The target is the bifunctional 3-phenylpropionate/cinnamic acid dioxygenase ferredoxin subunit from Actinomycetes.

Target sequence: MHWIRACSVDELDDGDALQLSTVPPVAVFKVDGEYYALDDTCTHGQSSLADGYVDGDQVECAWHFAKFDIKSGAVLTPPASIPLCTHKVRIDGEDVMVAIRDRAQSAGGAT

Starting minibinder sequence: SRSPEEKLQSAMARMKALAMSKGFSEGDARRLVDEFFAIMQEIKAQSKERAFNAFLEMEKALNEGATADEAIEILRRYLNQ

In silico complex, binder last:
Amino acid sequence: MHWIRACSVDELDDGDALQLSTVPPVAVFKVDGEYYALDDTCTHGQSSLADGYVDGDQVECAWHFAKFDIKSGAVLTPPASIPLCTHKVRIDGEDVMVAIRDRAQSAGGAT
Amino acid sequence: SRSPEEKLQSAMARMKALAMSKGFSEGDARRLVDEFFAIMQEIKAQSKERAFNAFLEMEKALNEGATADEAIEILRRYLNQ
Repeated sequence: MHWIRACSVDELDDGDALQLSTVPPVAVFKVDGEYYALDDTCTHGQSSLADGYVDGDQVECAWHFAKFDIKSGAVLTPPASIPLCTHKVRIDGEDVMVAIRDRAQSAGGAT
Repeated sequence: SRSPEEKLQSAMARMKALAMSKGFSEGDARRLVDEFFAIMQEIKAQSKERAFNAFLEMEKALNEGATADEAIEILRRYLNQ
């Protein structure tokens, strides 16, 4: 696990999202003044959740209308059936920092 | 912050790129994407369940080698039922 800078704290408004160019991509959301990070690729298809429709704590996939809970990554409606992985977020000064999993070993290699 | 229109254009561009990576010409990919977003919005306005079923049938047809025109026609049948 390693931390990357996603954006400044002033960069997102409530209800906004941005995509990080990580592999796999990560979407960062601001909801009620707090930041949340989810895998960006909808688990049903290949759409970007950063392009989705945010309503409160929910994001709706732009292609197929699957809904997920932003805070937990839980599936709320079909056609998705697999929850999104979440990423830890912390504020470091003016920076929104996101924890990214290391790429080389899917089984939790050393960092 | 991006507007809803900017997000929509990004989502459409991403789907167009995916279609081209699967072998559709740029023209067929553009037409499929434009029609997909227009028709699916109308079907969803009638029923989210119908939109889900329309997508499943179109996806199955594309996986079996359907053309852009065949995929669009599947969506149009759902719109007109």

All structures and binding changes here are computed predictions, not laboratory measurements.

## Variant 1

The binder's Arg14 hydrogen-bonds to the backbone of target Gln46 and rests against Ser47, Ser48 and Trp63. Binder Phe37 grazes target Ala62 and Trp63. Which direction does binding move with R14S+F37Y?

Prediction: Sharply downward. No reliable binding pose emerges. Serine is probably too short to replace arginine's contacts, though the tyrosine may also contribute. The starting sequence remains the working design.

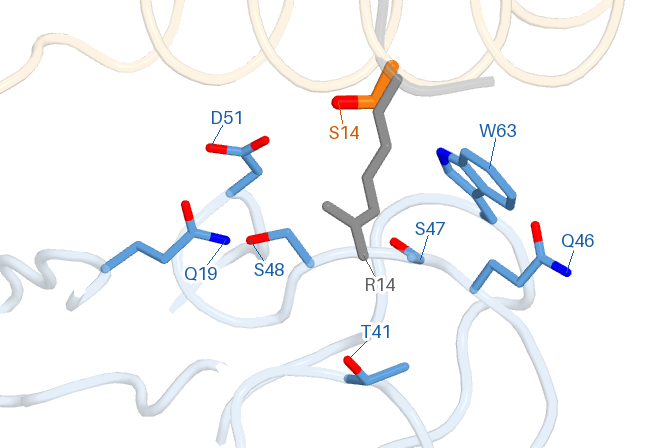
R14S beside target Gln46, Ser47, Ser48 and Trp63, with the old side chain gray, the new one orange and target residues blue. Throughout, dashed lines are the polar contacts of just the one model drawn; some don't hold up in repeat predictions, and the text doesn't count them.

## Variant 2

The backbone of binder Ala11 hydrogen-bonds to target Asp51 and Trp63, while binder Lys48 sits near another positive charge, target Lys67. What's the binding verdict on A11R+K48H?

Prediction: Unfavorable, with much weaker binding. The binder has no convincing placement. A backbone this close to the target plausibly leaves little room for arginine.

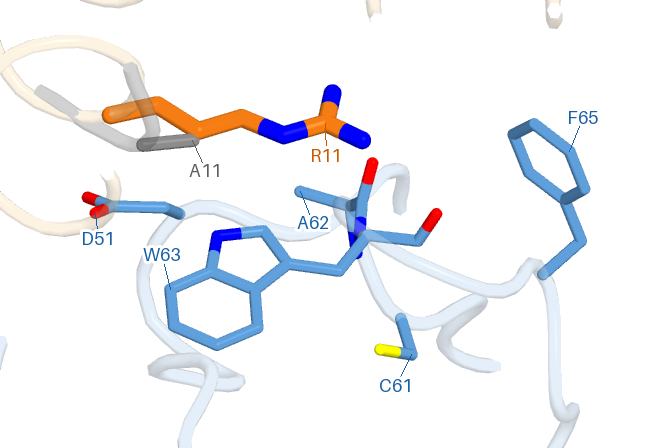
A11R, overlaid on the earlier pose, near target Asp51 and Trp63.

## Variant 3

In the binder, Ala11 and Arg14 in helix 1 and Phe36 in helix 2 all meet target Trp63. Does A11L+R14H+F36D disrupt association?

Prediction: Yes, severely. The pose becomes uncertain. Leucine adds bulk, histidine shortens the reach, and aspartate puts a charge against an aromatic ring. Any of these could spoil the fit around Trp63.

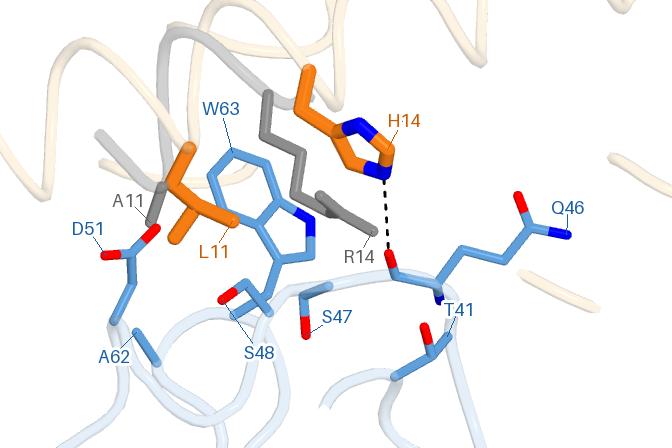
R14H and A11L near target Gln46, Asp51 and Trp63.

## Variant 4

Binder Phe36 leans on target Trp63, and binder Glu59 brushes target His44. The binder's Gln41 and Asn53 make no lasting target contact. What is the net effect on binding of F36Y+Q41Y+N53Y+E59Q?

Prediction: A large net gain. Tyr36 hydrogen-bonds to the backbone of target Trp63. Tyr41 does the same with Ala62 and lies against Phe65. Binder Lys48 also gains a salt bridge to target Glu60, while Tyr53 and Gln59 have no stable contacts.

Tyrosine seems suited to this patch, offering a ring for aromatic neighbors and a hydroxyl for exposed backbone, but no mutation can be credited alone. All four enter the working design.

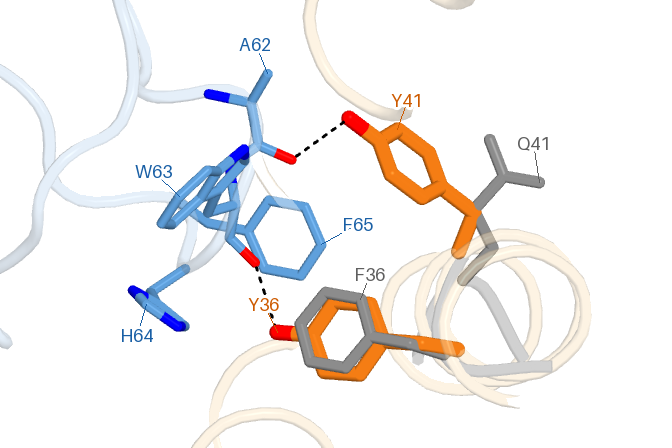
F36Y and Q41Y beside target Ala62, Trp63, His64 and Phe65.

## Variant 5

Binder Lys7 lies against target Asp51, and binder Arg14 spans target Gln46 to Ser48 and Trp63. True or false: K7E+R14Q would boost predicted affinity.

Prediction: False; affinity falls steeply. No dependable pose is found. The pair removes two positive charges and puts a negative one beside Asp51, so repulsion is a reasonable suspect.

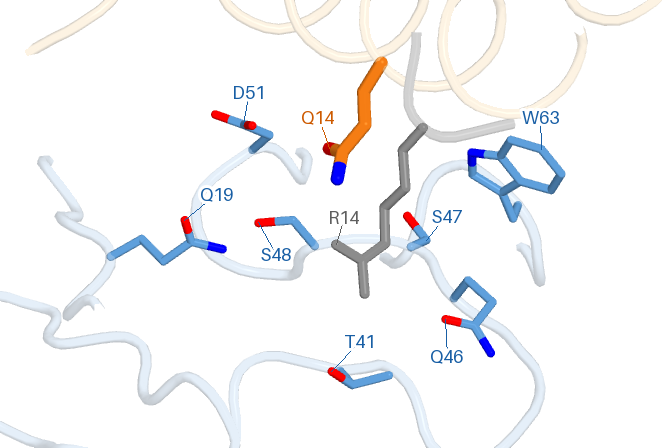
R14Q near target Gln46, Ser47, Ser48 and Trp63.

## Variant 6

The binder's Lys7 touches target Asp51. In helix 3, its Ala51 touches target Phe65 and its Phe52 touches Pro79. Which direction does binding move with K7M+A51V+F52L?

Prediction: Downward. Met7 and Val51 keep the old contacts, but Leu52 only skims target Pro78, and binder Lys48 loses its salt bridge to Glu60. Looser seating of helix 3 may explain the drop, as may the lost charge near Asp51.

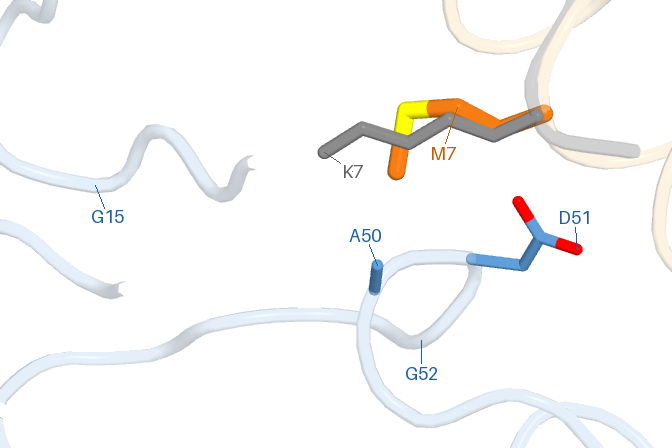
K7M beside target Ala50, Asp51 and Gly52.

## Variant 7

Binder Arg14 holds the target's Gln46 backbone. Binder Lys48 now pairs with target Glu60, hydrogen-bonds to Thr77 and the Phe65 backbone, and packs against Phe65, still close to Lys67. What's the binding verdict on R14N+K48T?

Prediction: Unfavorable, with weaker binding. Asn14 only grazes target Asp51 and Trp63, and Thr48 has no lasting contact, although binder Phe52 picks up target Pro78. Both replacements appear too short to reach the old partners.

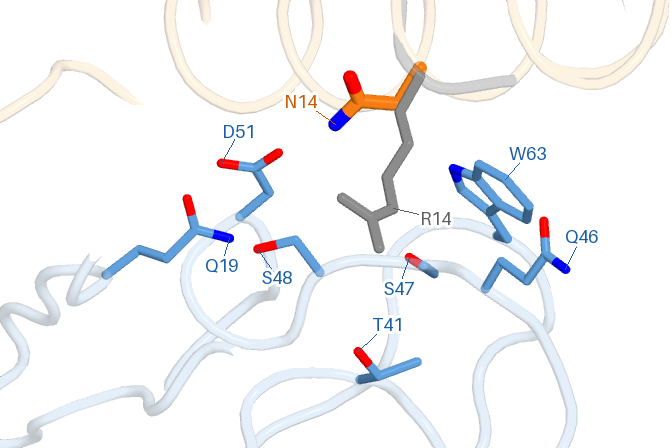
R14N near target Gln46, Asp51 and Trp63.

## Variant 8

Binder Ser1 hydrogen-bonds to target Asp16, and binder Lys7 and Ala11 meet Asp51. Binder Lys44 forms a salt bridge with target Glu60 and touches Phe65. Does S1T+K7N+A11G+K44V disrupt association?

Prediction: Yes, severely. No pose is trustworthy. Two lysines facing acidic residues disappear, and glycine may loosen helix 1 where its backbone meets the target.

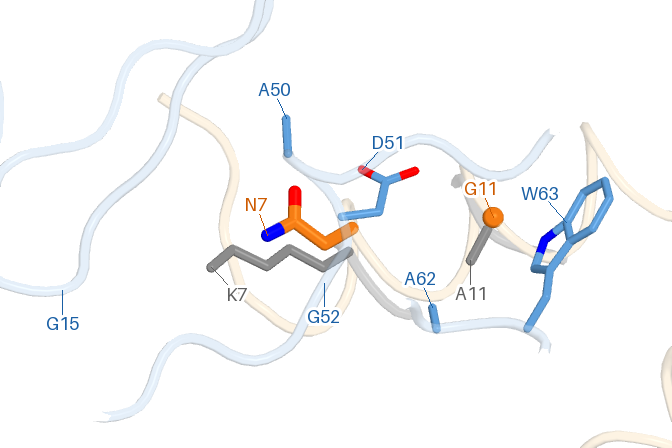
K7N and A11G, overlaid on the earlier pose, near target Asp51 and Trp63.

## Variant 9

Binder Arg14 runs along target Gln46 to Ser48, and binder Phe55 rests on target His44 and His64. What is the net effect on binding of R14Y+F55W?

Prediction: A large net loss. The binder finds no clear position. Tyrosine lacks arginine's charge and flexibility, and tryptophan may be too broad for the space by the histidines.

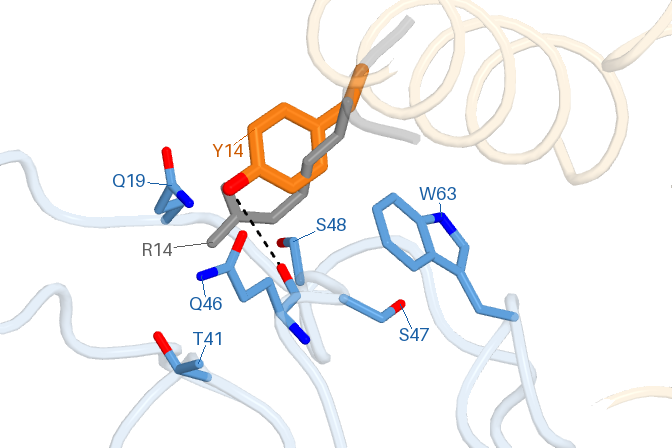
R14Y near target Gln46, Ser47, Ser48 and Trp63.

## Variant 10

Binder Lys7 and Ala11 contact target Asp51, binder Met15 contacts Trp63, and binder Ala51 contacts Phe65. True or false: K7L+A11K+M15F+A51L would boost predicted affinity.

Prediction: False; affinity drops sharply. The complex has no reliable arrangement. Three side chains grow at existing contacts, which suggests crowding.

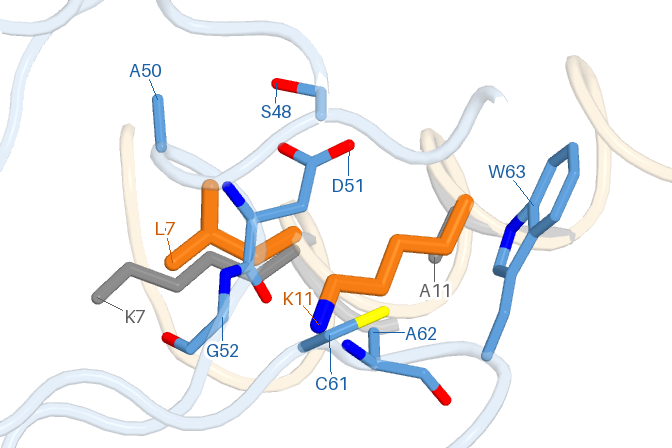
A11K and K7L, overlaid on the earlier pose, near target Asp51 and Trp63.

## Variant 11

The binder's Leu32 and Gln46, both in helix 2, have no persistent target contact. Which direction does binding move with L32F+Q46R?

Prediction: Upward. Neither Phe32 nor Arg46 engages the target, so contacts do not explain the gain. Better internal packing or added positive charge facing an acidic target might help. Both mutations join the working design.

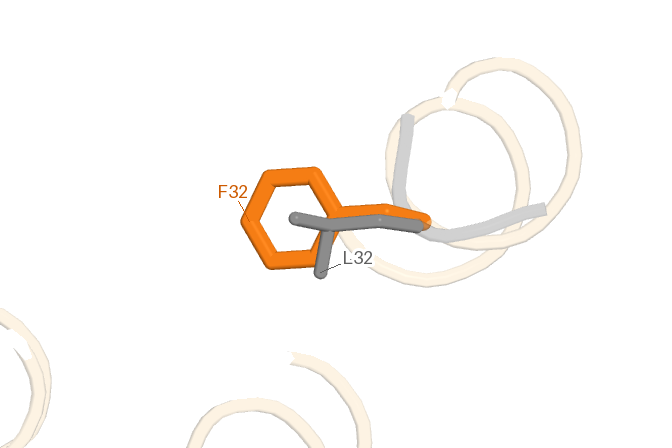
L32F, with no target residue close enough to draw.

## Variant 12

Binder Ser1 brushes target Glu11, Asp13 and Asp16, and binder Phe37 brushes Ala62 and Trp63. Binder Arg14 bonds to the target's Gln46 backbone, and binder Lys48 pairs with Glu60. What's the binding verdict on S1E+R14E+F37V+K48R?

Prediction: Unfavorable, with far weaker binding. Glu1 sits near target Asp16 and Glu14 near Asp51, both pairings of like charges. Val37 loses touch, and binder Ala11 loses its backbone hydrogen bonds. Arg48 preserves the salt bridge, so repulsion around helix 1 seems the likelier cause.

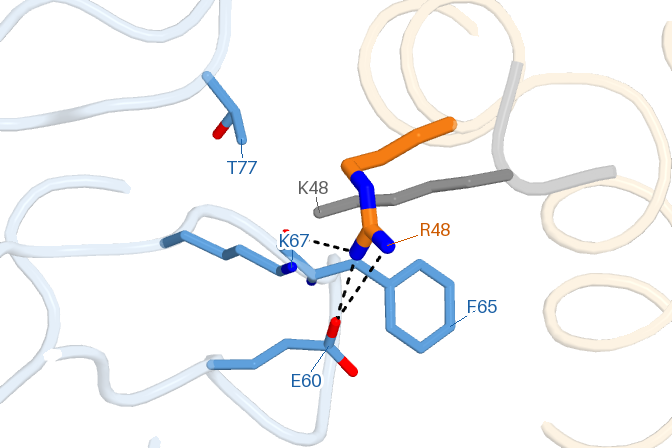
K48R beside target Glu60, Phe65, Lys67 and Thr77.

## Variant 13

Binder Lys7 touches target Asp51 and now hydrogen-bonds to the Gly52 backbone. The binder's Ala11, Arg14 and Leu18 all meet target Trp63, the latter two also Gln46. Does K7H+A11G+R14L+L18K disrupt association?

Prediction: Yes, severely. No credible pose remains. Leucine cannot supply arginine's hydrogen bond, and lysine brings charge to a packing position. With much of helix 1's binding face altered, the causes cannot be separated.

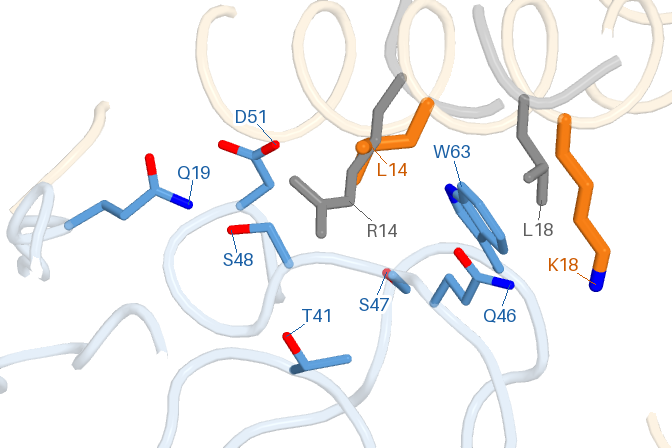
R14L and L18K, overlaid on the earlier pose, near target Gln46 and Trp63.

## Variant 14

Binder Arg14 bonds to target Gln46, and binder Phe37 grazes Ala62 and Trp63. Binder Lys44 pairs with target Glu60, while binder Phe52 covers Pro78 and Pro79. What is the net effect on binding of R14T+F37Y+K44V+F52Y?

Prediction: A large net loss. Some contacts are added: Tyr37 hydrogen-bonds to the target's Ala62 backbone, and Tyr52 touches His44, His64, Pro79 and Ala80. However, Thr14 keeps only Trp63 and Val44 only Phe65. Binder Tyr41 loses its bond to Ala62, and Ala11 its bond to Asp51. The new packing apparently cannot repay the lost polar interactions.

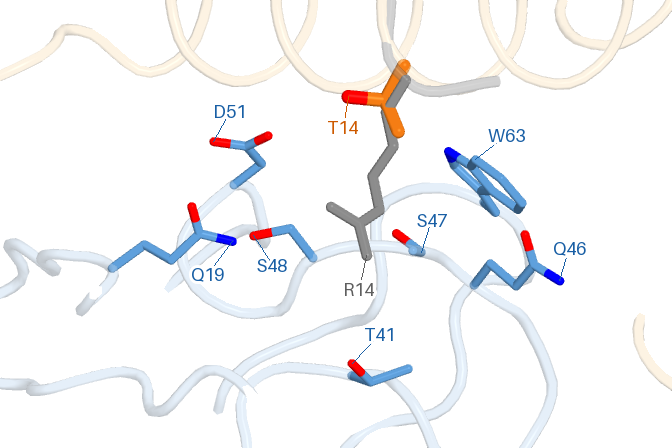
R14T near target Gln46, Ser47, Ser48 and Trp63.

## Variant 15

The binder's Phe24 in a loop, Ala45 in helix 2 and Ala71 in helix 4 all lack steady target contact. True or false: F24L+A45E+A71L would boost predicted affinity.

Prediction: True, affinity goes up. The new side chains also stay off the target, but contacts shift elsewhere. Binder Tyr36 packs against target Trp63, Glu49 against Pro79, and Phe52 replaces Phe55 against His44. The hydrogen bonds from binder Tyr41 to target Ala62 and from Lys48 to Thr77 disappear. The helices may settle differently, though these trades give no clear explanation. All three mutations enter the working design.

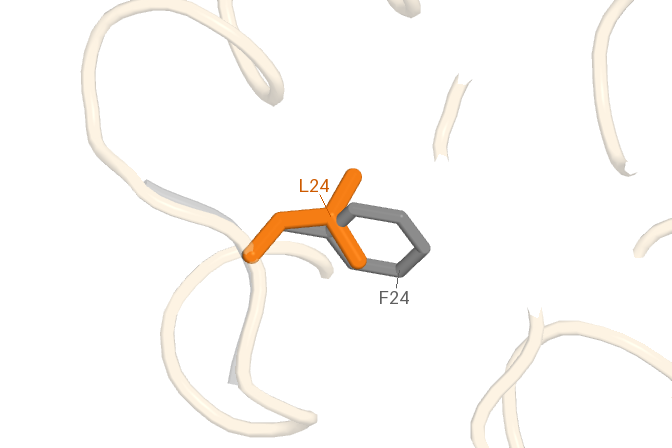
F24L, with no target residue close enough to draw.

## Variant 16

Binder Arg2 forms a salt bridge with target Asp51 and hydrogen-bonds to the Ala50 backbone. Binder Lys7 also touches Asp51, and binder Tyr41 lies on Phe65. Which direction does binding move with R2M+K7Y+Y41K?

Prediction: Steeply downward. The binder's placement is unresolved. Removing two positive partners of Asp51 and a ring from Phe65 probably weakens both ends of the interface.

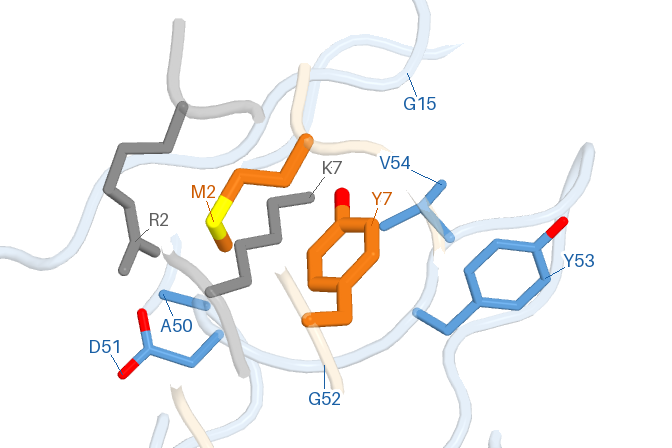
K7Y and R2M near target Ala50, Asp51 and Gly52.

## Variant 17

Binder Arg2 and Lys7 flank target Asp51, binder Phe37 skims Ala62 and Trp63, and binder Lys44 pairs with Glu60. What's the binding verdict on R2V+K7D+F37I+K44Y?

Prediction: Unfavorable, with much weaker binding. No firm pose appears. Valine and tyrosine cannot form the two salt bridges, and Asp7 would likely repel target Asp51.

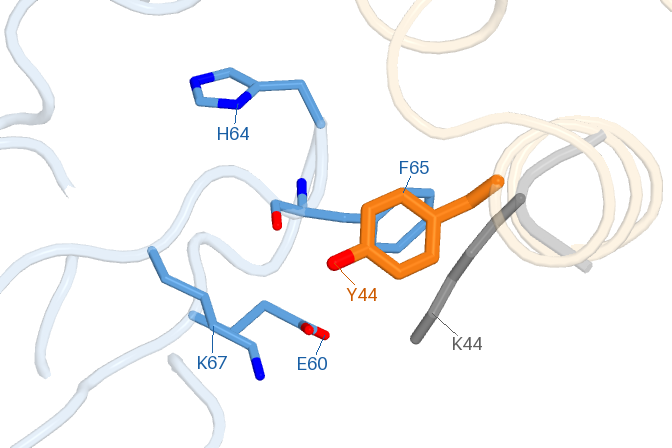
K44Y, overlaid on the earlier pose, near target Glu60 and Phe65.

## Variant 18

Binder Arg2 engages target Asp51 and the Ala50 backbone, binder Leu18 rests on Gln46 and Trp63, and binder Lys48 meets Glu60 and Phe65. Does R2K+L18P+K48M disrupt association?

Prediction: Yes, severely. Lys2 keeps the salt bridge but not the backbone bond, Pro18 touches only Trp63, and Met48 only Phe65. Binder Ala11 loses its bond to target Asp51, while Tyr41 regains its bond to Ala62. Proline may distort helix 1, compounding the lost salt bridge to Glu60.

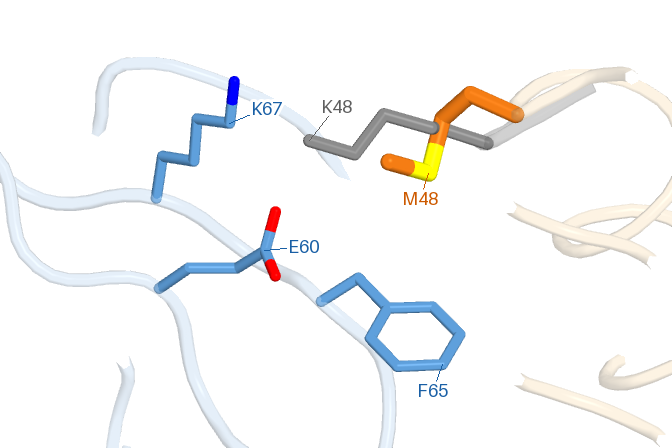
K48M beside target Glu60, Phe65 and Lys67.

## What this target wants

The best design is variant 15, which carries F24L+L32F+F36Y+Q41Y+A45E+Q46R+N53Y+E59Q+A71L. It has a confidently modelled interface and is predicted to bind far better than the start.

Final sequence: SRSPEEKLQSAMARMKALAMSKGLSEGDARRFVDEYFAIMYEIKERSKERAFYAFLEMQKALNEGATADELIEILRRYLNQ

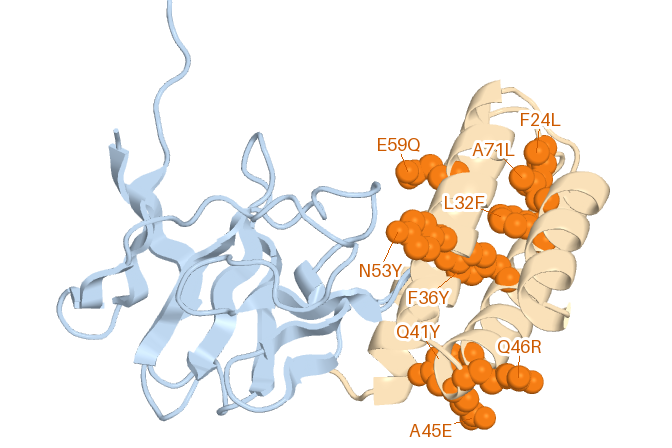
The final complex, with the target pale blue, the binder pale orange and the side chains that differ from the start as orange spheres.

Every variant combines mutations, so preferences at single positions are inferences.

The predictions favor long, positive side chains facing the target's acids: binder Arg2 and Lys7 at Asp51, and Lys44 and Lys48 at Glu60. Binder Ser1 and Ser10 add hydrogen bonds to target Asp16 and Asp51. Helix 1 appears to need a small alanine at position 11 and arginine at 14, since every variant replacing either fares worse.

Around target Trp63 and Phe65, the predictions favor hydrophobic packing from binder Met15, Leu18, Met40 and Ala51, with tyrosines at 36 and 41. Aromatic rings suit helix 3, where binder Phe52, Tyr53 and Phe55 together cover target His44, His64 and Pro79, and Gln59 now bonds to the His44 backbone. Positions away from the interface can also improve predicted binding.

The predictions argue against negative charges near target Asp16 and Asp51, extra bulk at binder position 11, glycine or proline in helix 1, and trading salt bridges for packing alone.